# Mutating a minibinder against an AraC effector-binding domain

The target is an AraC effector-binding domain-containing protein from Eggerthellaceae.

Target sequence: MPRITDFALVDRAEQPSVVVSARTPIAQLPALIGSAFSQLGAYVADEGLEPADIPYVRFVDMGSMDDALVEVGFPLARPLPGAGDVAAGCVPGGRYVTFMFLGPNEDMGPAYEDMEVWLAQRGLVSSGQCIEQYYNGDPFPRDLALTGVSVLLA

Starting binder: MSEEKVVRMSSKEITAPINDDNKLIITIEERYRVVDGLEILEEWRVRIYVETPDGKRTLVRSHKRVRR

A model of the two together, with the target as the first chain:
């Protein structure tokens, strides 16, 4: 079973970040994320900092399969202003539902569907904003990719 | 201001083969608190190991999050 934790509620304070934002077809998302992580890594290192938490992708507005608004972000212990394509951002404060998923990202749909059922049973509503954090990468196979998912509640 | 209580701890270990020789070990430890009748995840720690055939585990990643 690819979801490896129960769904859980978590409260977060707003956290500063730096982001690269783009509107992109979903099919181009892996390339966008790779490029954005490289840009953000260089910027944060030049400022003498390290990410305060695991880098993330925030899905702000999915639009359609050809038109998603995403933010690729590095959480920070303090705000930075950004430069060029890198902008100041934040992880929004609020209540989230969260779970951990082990496997290829394309297999995550059923876990999101189960999440919606879990929320509905509790009278809770998703905002539609989702954050994914990627705990591992190469050299691990895609079947062993560990992703943390957090969805902001309404 | 209500007094917070630790309600529940959970711990799990997931094992998956990487190849014929090595295994991935993921441990997840969670601590919950009750706030106004709801269980809220307050702290969690994720550890990822690679285990070789001799049973030795090497930590690859450790990440802890606490509510602030």
């Amino acid at each position: 079973m690819p979801r490896i934790t129960d769904f859980a509620l978590v409260d977060r304070a707003e956290q500063p970040s730096v982001v690269v934002s783009a509107r992109t077809p979903i099919a181009q998302l892996p390339a966008l994320i790779g490029s954005a992580f490289s840009q953000l890594g260089a910027y944060v290192a030049d400022e003498g900092l390290e990410p305060a938490d695991i880098p993330y992708v925030r899905f702000v507005d999915m639009g359609s399969m050809d038109d998603a608004l995403v933010e690729v972000g590095f959480p920070l212990a303090r705000p930075l202003p950004g430069a060029g394509d890198v902008a100041a951002g934040c992880v929004p404060g609020g209540r989230y539902v969260t779970f951990m998923f082990l496997g290829p990202n394309e297999d995550m749909g059923p876990a999101y569907e189960d999440m919606e059922v879990w929320l509905a049973q509790r009278g809770l509503v998703s905002s539609g904003q989702c954050i994914e954090q990627y705990y591992n990468g190469d050299p691990f196979p895609r079947d062993l990719a560990l992703t943390g998912v957090s969805v902001l509640l309404a | 201001m209500s007094e917070e209580k630790v309600v529940r701890m959970s711990s799990k270990e997931i094992t998956a083969p990487i190849n014929d020789d090595n295994k991935l070990i993921i441990t997840i430890e969670e601590r919950y608190r009750v706030v106004d009748g709801l269980e809220i995840l307050e702290e969690w720690r994720v550890r990822i190991y690679v285990e070789t055939p001799d049973g030795k585990r090497t930590l690859v990643r450790s990440h802890k999050r606490v509510r602030r």

Every structure and outcome here comes from computation rather than measurement.

## Trial 1: I48K and R67N

The binder's Ile48, on its third strand, rests against target Asn136 and Leu146, while Arg67, on its fourth, grazes target Asp11. With both mutated, the design scores far below the start, which remains the working design.

Lys48 keeps the Leu146 contact and hydrogen-bonds to the backbone of target Tyr135, and Asn67 meets target Val10. Other binder residues lose nonpolar contacts with target Met100, Val10 and Tyr135. A charge beside a leucine may be costly, though either mutation could be responsible.

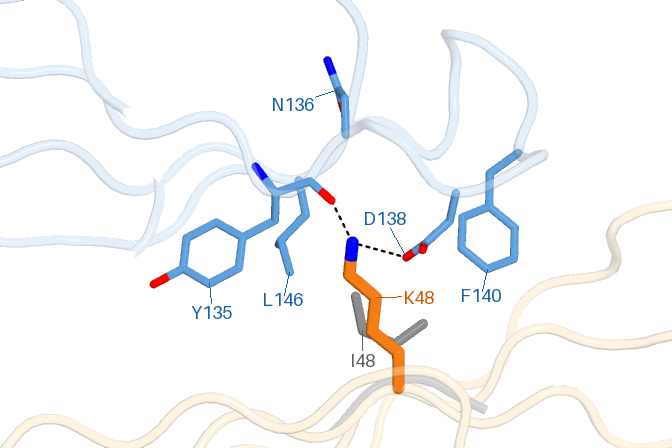
I48K near target Tyr135, Asn136 and Leu146, with the old side chain gray, the new one orange and target residues blue. Here and below, any dashes link polar atoms that lie close in one sampled model; the description keeps to bonds found in a majority of the models.

## Trial 2: I48L

The same isoleucine, next to target Asn136 and Leu146, now becomes leucine. Predicted affinity is higher, and I48L enters the working design.

Leu48 has the same partners, and binder Ile28 loses touch with target Met100, so the contacts do not explain the gain. Leucine branches one carbon farther from the backbone, which may let the same nonpolar bulk fit more comfortably.

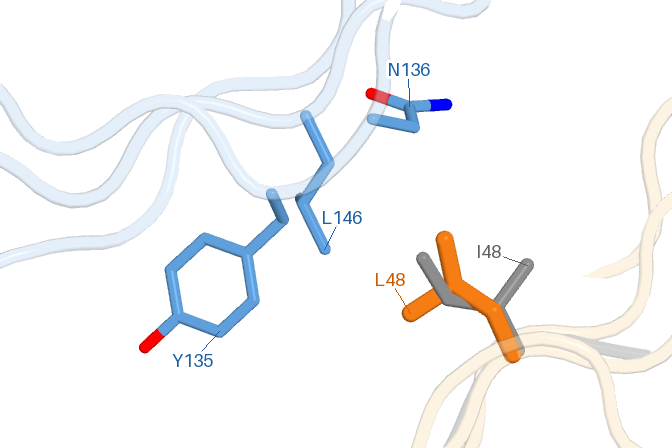
I48L beside target Tyr135, Asn136 and Leu146.

## Trial 3: L38K and I40V

On the binder's third strand, Leu38 and Ile40 both lie against target Leu9. The double mutant has much lower predicted affinity than the working design and is dropped.

Lys38 and Val40 still reach Leu9, so the difference may lie in the quality of the contact. Lysine brings a charge to a greasy spot and valine covers less of it, but their effects cannot be separated here.

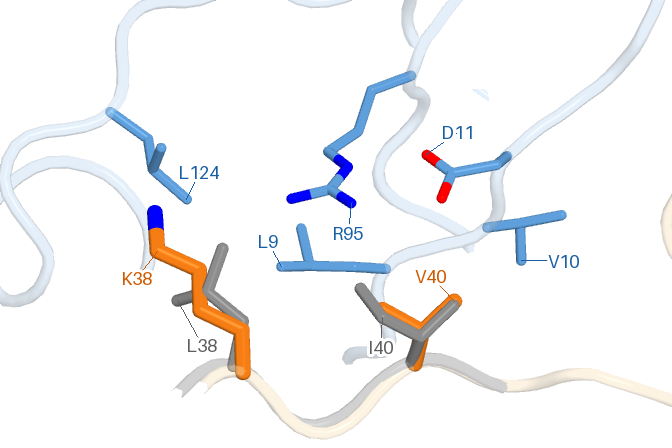
L38K and I40V with target Leu9, Val10, Asp11 and Arg95.

## Trial 4: E30Q

Glu30, on the binder's second strand, only brushes target Thr5. Swapping its acid for an amide leaves predicted affinity essentially unchanged, and the working design keeps glutamate.

Gln30 is just as marginal, which suggests that the charge matters little here. Elsewhere, binder Leu41 and Val60 let go of target Ala8 and Phe140 at no evident cost.

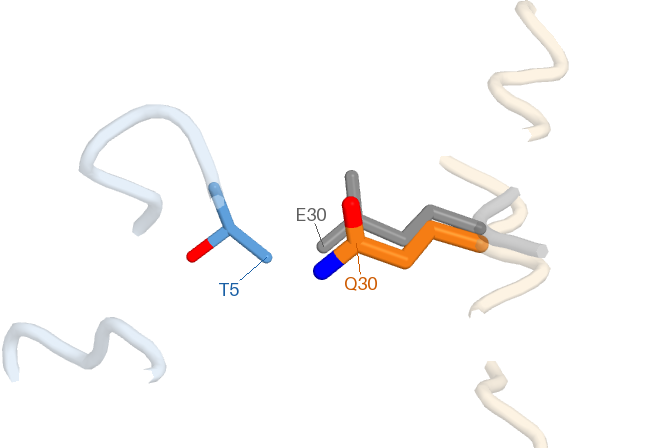
E30Q next to target Thr5.

## Trial 5: I40F

Binder Ile40, which touches target Leu9, gives way to a larger, aromatic side chain. The result scores level with the working design and is not adopted.

Phe40 holds on to Leu9 and extends to target Arg95, while binder Arg8 gains a salt bridge to target Asp6. There appears to be room for a ring, but added contacts do not guarantee a better prediction.

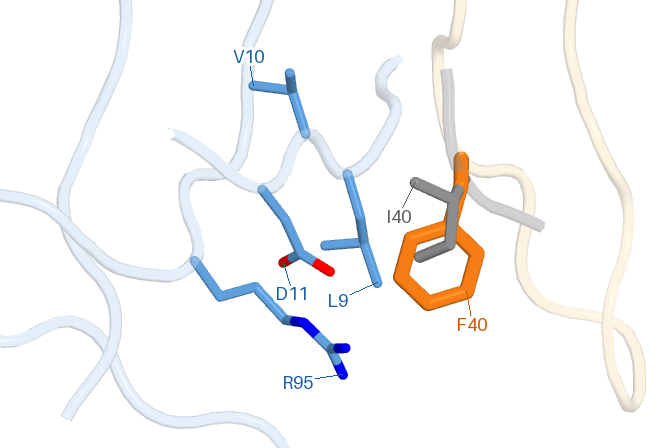
I40F among target Leu9, Val10, Asp11 and Arg95.

## Trial 6: L41E and V60P

Leu41, on the binder's third strand, touches target Ala8 and shares a backbone hydrogen bond with target Leu9. Val60, on the fourth strand, meets target Phe140. Mutating both sends predicted affinity far lower, so neither change stays.

Glu41 retains only the backbone bond, Pro60 has no lasting contact, and the salt bridge from binder Arg65 to target Asp53 disappears. Both mutations are plausible causes: glutamate suits a nonpolar neighbor poorly, and proline lacks the backbone NH that strands use to pair.

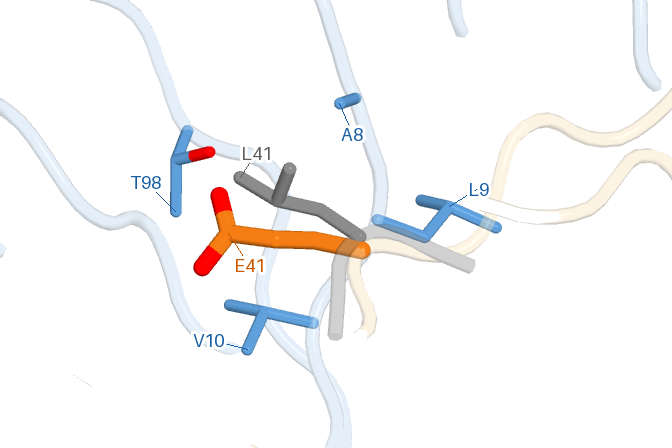
L41E with target Ala8, Leu9, Val10 and Thr98.

## Trial 7: E30T and H63Y

Binder Glu30 skims target Thr5. His63, on the binder's fourth strand, hydrogen-bonds to target Asp53 and Tyr135 and nestles against Ile54 and Tyr135. This pair scores far below the working design and is discarded.

Thr30 falls out of regular contact. Tyr63 still touches Ile54 and Tyr135 and bonds to the latter's backbone, but the Asp53 bond is gone. Since position 30 tolerates glutamine, trading a compact hydrogen-bonding ring for a bulkier one at 63 is the likelier cause, though it is not tested alone.

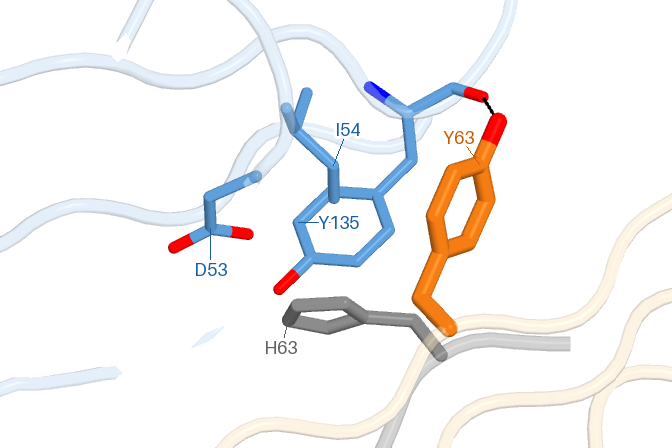
H63Y beside target Asp53, Ile54 and Tyr135.

## Trial 8: I18V and Y32I

Ile18, in a binder loop, leans on target Leu144, and Tyr32, on the second strand, covers target Ala8. Predicted affinity hardly moves when both are made smaller, and the working design stands.

Val18 reaches target Phe140 as well as Leu144, whereas Ile32 makes no consistent contact. Binder Glu39 picks up a backbone hydrogen bond with target Leu9. Either the Ala8 contact is dispensable or the gains offset its loss.

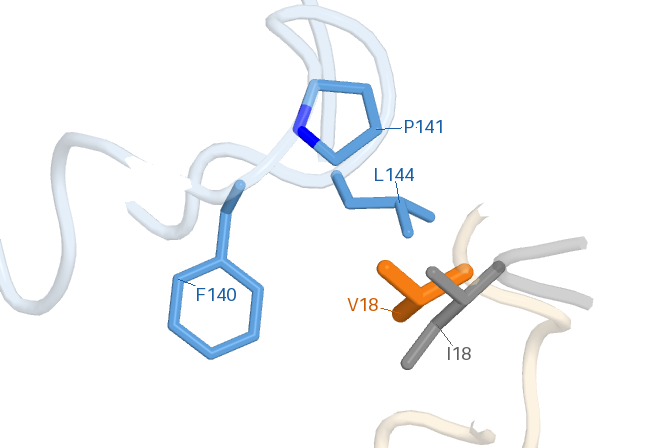
I18V near target Phe140, Pro141 and Leu144.

## Trial 9: M9K

Met9, on the binder's first strand, has no regular partner on the target. Lysine here scores about the same as the working design and is not kept. It also stays clear of the target, probably leaving its charge in water.

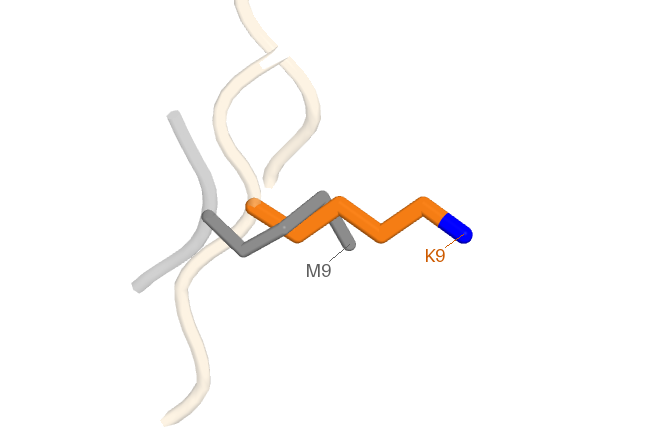
M9K, with no target residue close enough to draw.

## Trial 10: T15A

Thr15 also lies on the binder's first strand, outside the interface. Trimming it to alanine makes no appreciable difference to predicted affinity, so threonine stays. Ala15 is equally uninvolved, and the interface does not seem to depend on this side chain.

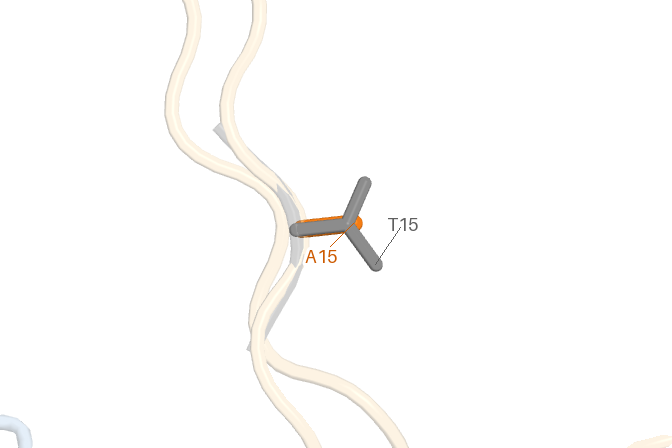
T15A, with no target residue in drawing range.

## Trial 11: I40F and R67K

In the working design, Ile40 contacts target Leu9, and Arg67 lies against target Asp11 in a salt bridge. Together the mutations score on a par with that design, and neither is carried forward.

Phe40 spreads over target Leu9, Asp11 and Arg95, while Lys67 only grazes Asp11. The ring might compensate for the lost salt bridge, or the bridge might be worth little.

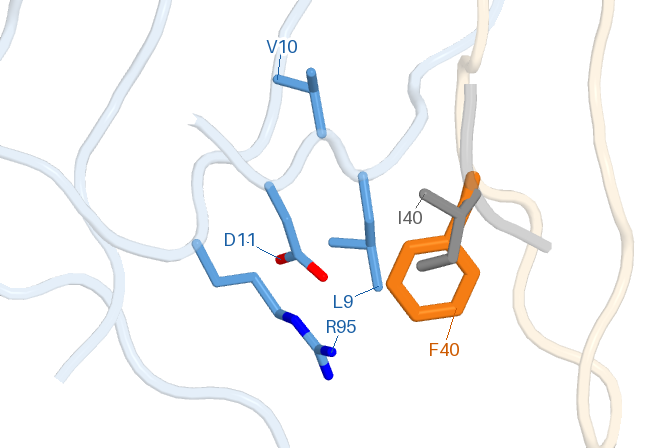
I40F against target Leu9, Asp11 and Arg95.

## Trial 12: R67K

Binder Arg67, the partner of target Asp11, now changes on its own. Predicted affinity holds steady, and the working design retains arginine.

Lys67 makes no persistent contact with the target. The salt bridge therefore seems to contribute little, as is common for charge pairs that must compete with water.

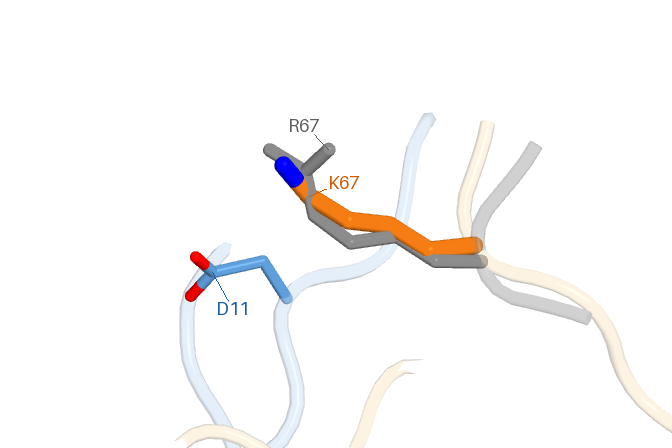
R67K near target Asp11.

## Trial 13: L41I

Binder Leu41, touching target Ala8 and backbone-bonded to target Leu9, becomes its isomer. The variant scores neither clearly above nor below the working design and is set aside.

Ile41 preserves both interactions and adds target Val10, although binder Tyr32 slips off Ala8. A similarly sized aliphatic residue can apparently do the same job.

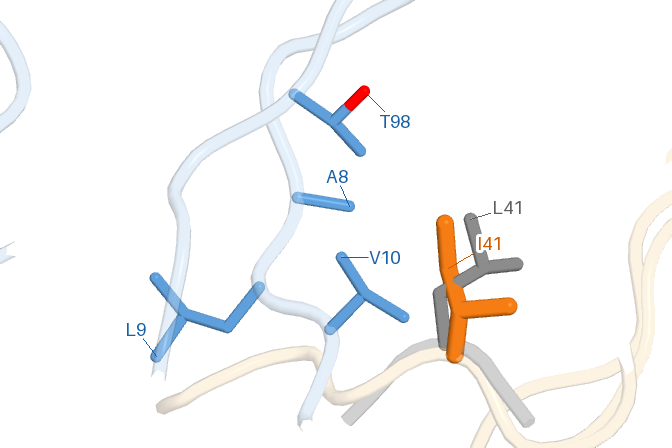
L41I alongside target Ala8, Leu9 and Val10.

## Trial 14: L24K

Leu24, on the binder's second strand, sits against the target loop residues Phe140 and Leu144. With lysine in its place, predicted affinity is far lower, and the mutation is rejected.

Lys24 still touches Leu144 and forms hydrogen bonds to its backbone and to target Asn136. However, both this position and binder Val60 lose Phe140, and binder Leu48 loses Asn136. The new bonds probably cannot repay the cost of disrupting a hydrophobic cluster and partly burying a charge.

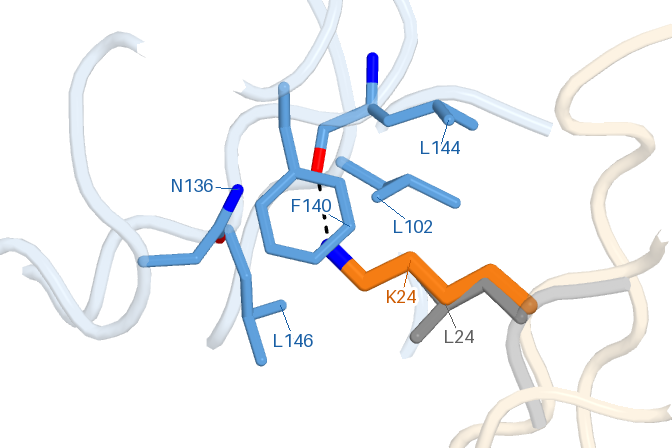
L24K among target Asn136, Phe140, Leu144 and Leu146.

## Trial 15: I40F and W44E

Along the binder's third strand, Ile40 meets target Leu9 and Trp44 meets target Val10. This combination scores above the working design, and both mutations join I48L in it.

Phe40 again spans target Leu9, Asp11 and Arg95. Glu44 makes only glancing contact with target Met100 and Tyr135, while binder Ile28 regains Met100 and binder Leu38 reaches target Arg122. Because I40F alone makes no difference, the gain points to W44E, at least in the presence of Phe40. Removing the bulky tryptophan may let neighboring residues settle against the target.

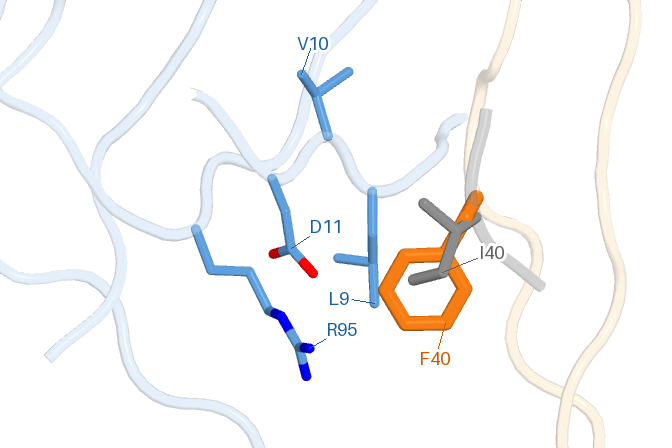
I40F with target Leu9, Val10, Asp11 and Arg95.

## Trial 16: L41H

In the updated working design, Leu41 rests on target Val10 and keeps its backbone bond to target Leu9. Histidine gives lower predicted affinity, so leucine remains.

His41 maintains the bond but touches target Ala8 instead of Val10. Taken with the tolerated isoleucine and the unfavorable pair containing glutamate, this suggests that the position prefers an aliphatic side chain to a polar one.

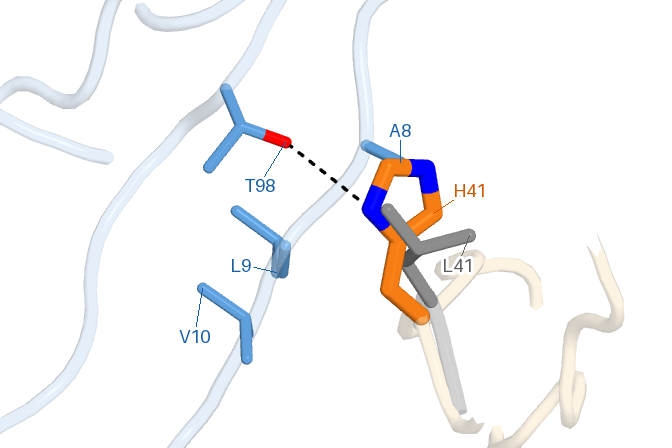
L41H beside target Ala8, Leu9 and Val10.

## Trial 17: E13L

Glu13, on the binder's first strand, does not engage the target. Replacing it with leucine yields similar predicted affinity, and the working design is unchanged.

Leu13 finds no partner either. Contacts shift around binder His63 and Arg65, the latter losing its salt bridge to target Asp53, without a net effect. Nonpolar surface presumably helps little when it has nothing to cover.

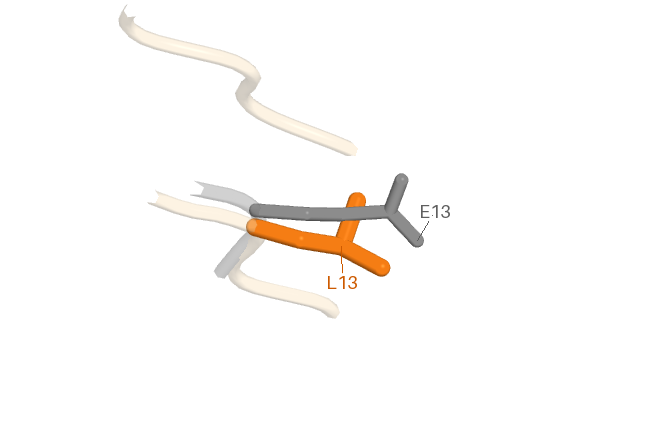
E13L, with no target residue near enough to show.

## Trial 18: D54E

Asp54 occupies a binder loop that is off the interface at this point. Lengthening it by one carbon produces a near tie with the working design, and the mutation is left out. Glu54 carries the same charge and likewise has no stable contact, which probably explains the result.

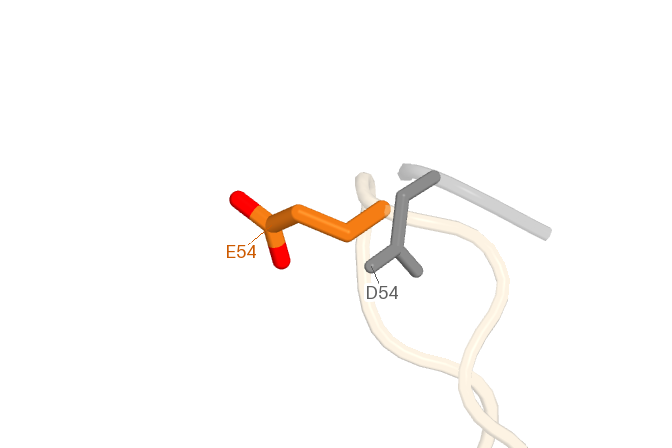
D54E, with no target residue close enough to appear.

## Trial 19: P17K

Pro17, on the binder's first strand, lightly touches target Leu144. The lysine variant scores about even with the working design and is not taken up.

Lys17 has the same faint contact, and binder Leu48 gains one with target Tyr135. In contrast to position 24, this peripheral site can probably keep a charge in water.

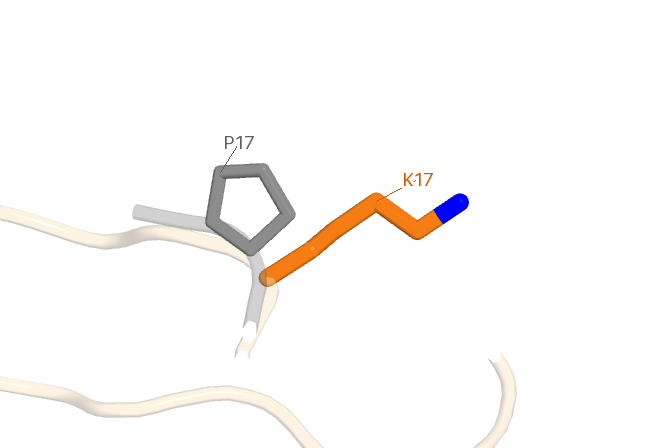
P17K, shown without any target residues.

## What this target wants from a binder

The best design overall is the one from trial 15, carrying I40F, W44E and I48L. Its predicted affinity is far higher than that of the start, and its interface is modelled with confidence.

Final binder: MSEEKVVRMSSKEITAPINDDNKLIITIEERYRVVDGLEFLEEERVRLYVETPDGKRTLVRSHKRVRR

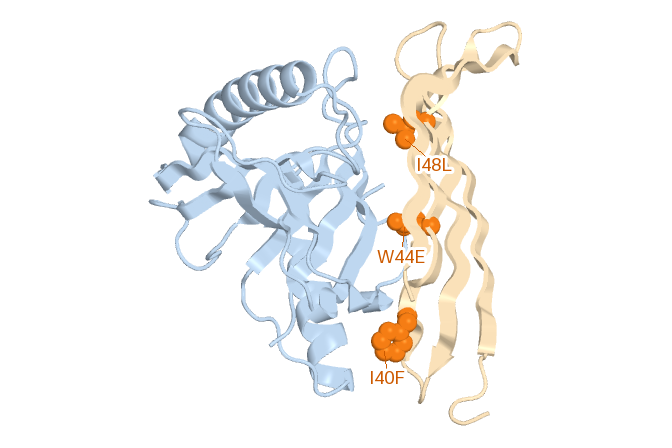
The final complex, with the target pale blue, the binder pale orange and the side chains that differ from the start as orange spheres.

The predictions favor nonpolar cover for the target's Leu102, Phe140, Leu144 and Leu146, supplied by binder Ile18, Leu24, Ile26 and Val50. The evidence is clearest for keeping Leu24. At binder position 48, beside target Asn136, leucine is preferred to isoleucine.

Along the target strand bearing Leu9 and Val10, they favor backbone pairing through binder residues 39 and 41, with hydrophobic side chains around it: leucine at 38, isoleucine or phenylalanine at 40, and leucine or isoleucine at 41. With Phe40 present, glutamate does better than tryptophan at 44.

Near target Asp53, Ile54 and Tyr135, the favored design is more polar, using binder Arg61, His63 and Arg65. The histidine looks worth preserving, though that evidence comes from a double mutant.

Above all, the predictions argue against putting charge into the hydrophobic patches, even when it brings new hydrogen bonds. Lysine at binder position 24 shows this directly, while lysine at 38 or 48 and glutamate at 41 are suspects from paired mutations, as is a strand proline at 60. The substitutions tried singly at binder positions 9, 13, 15, 17, 30, 54 and 67 offer no predicted gain.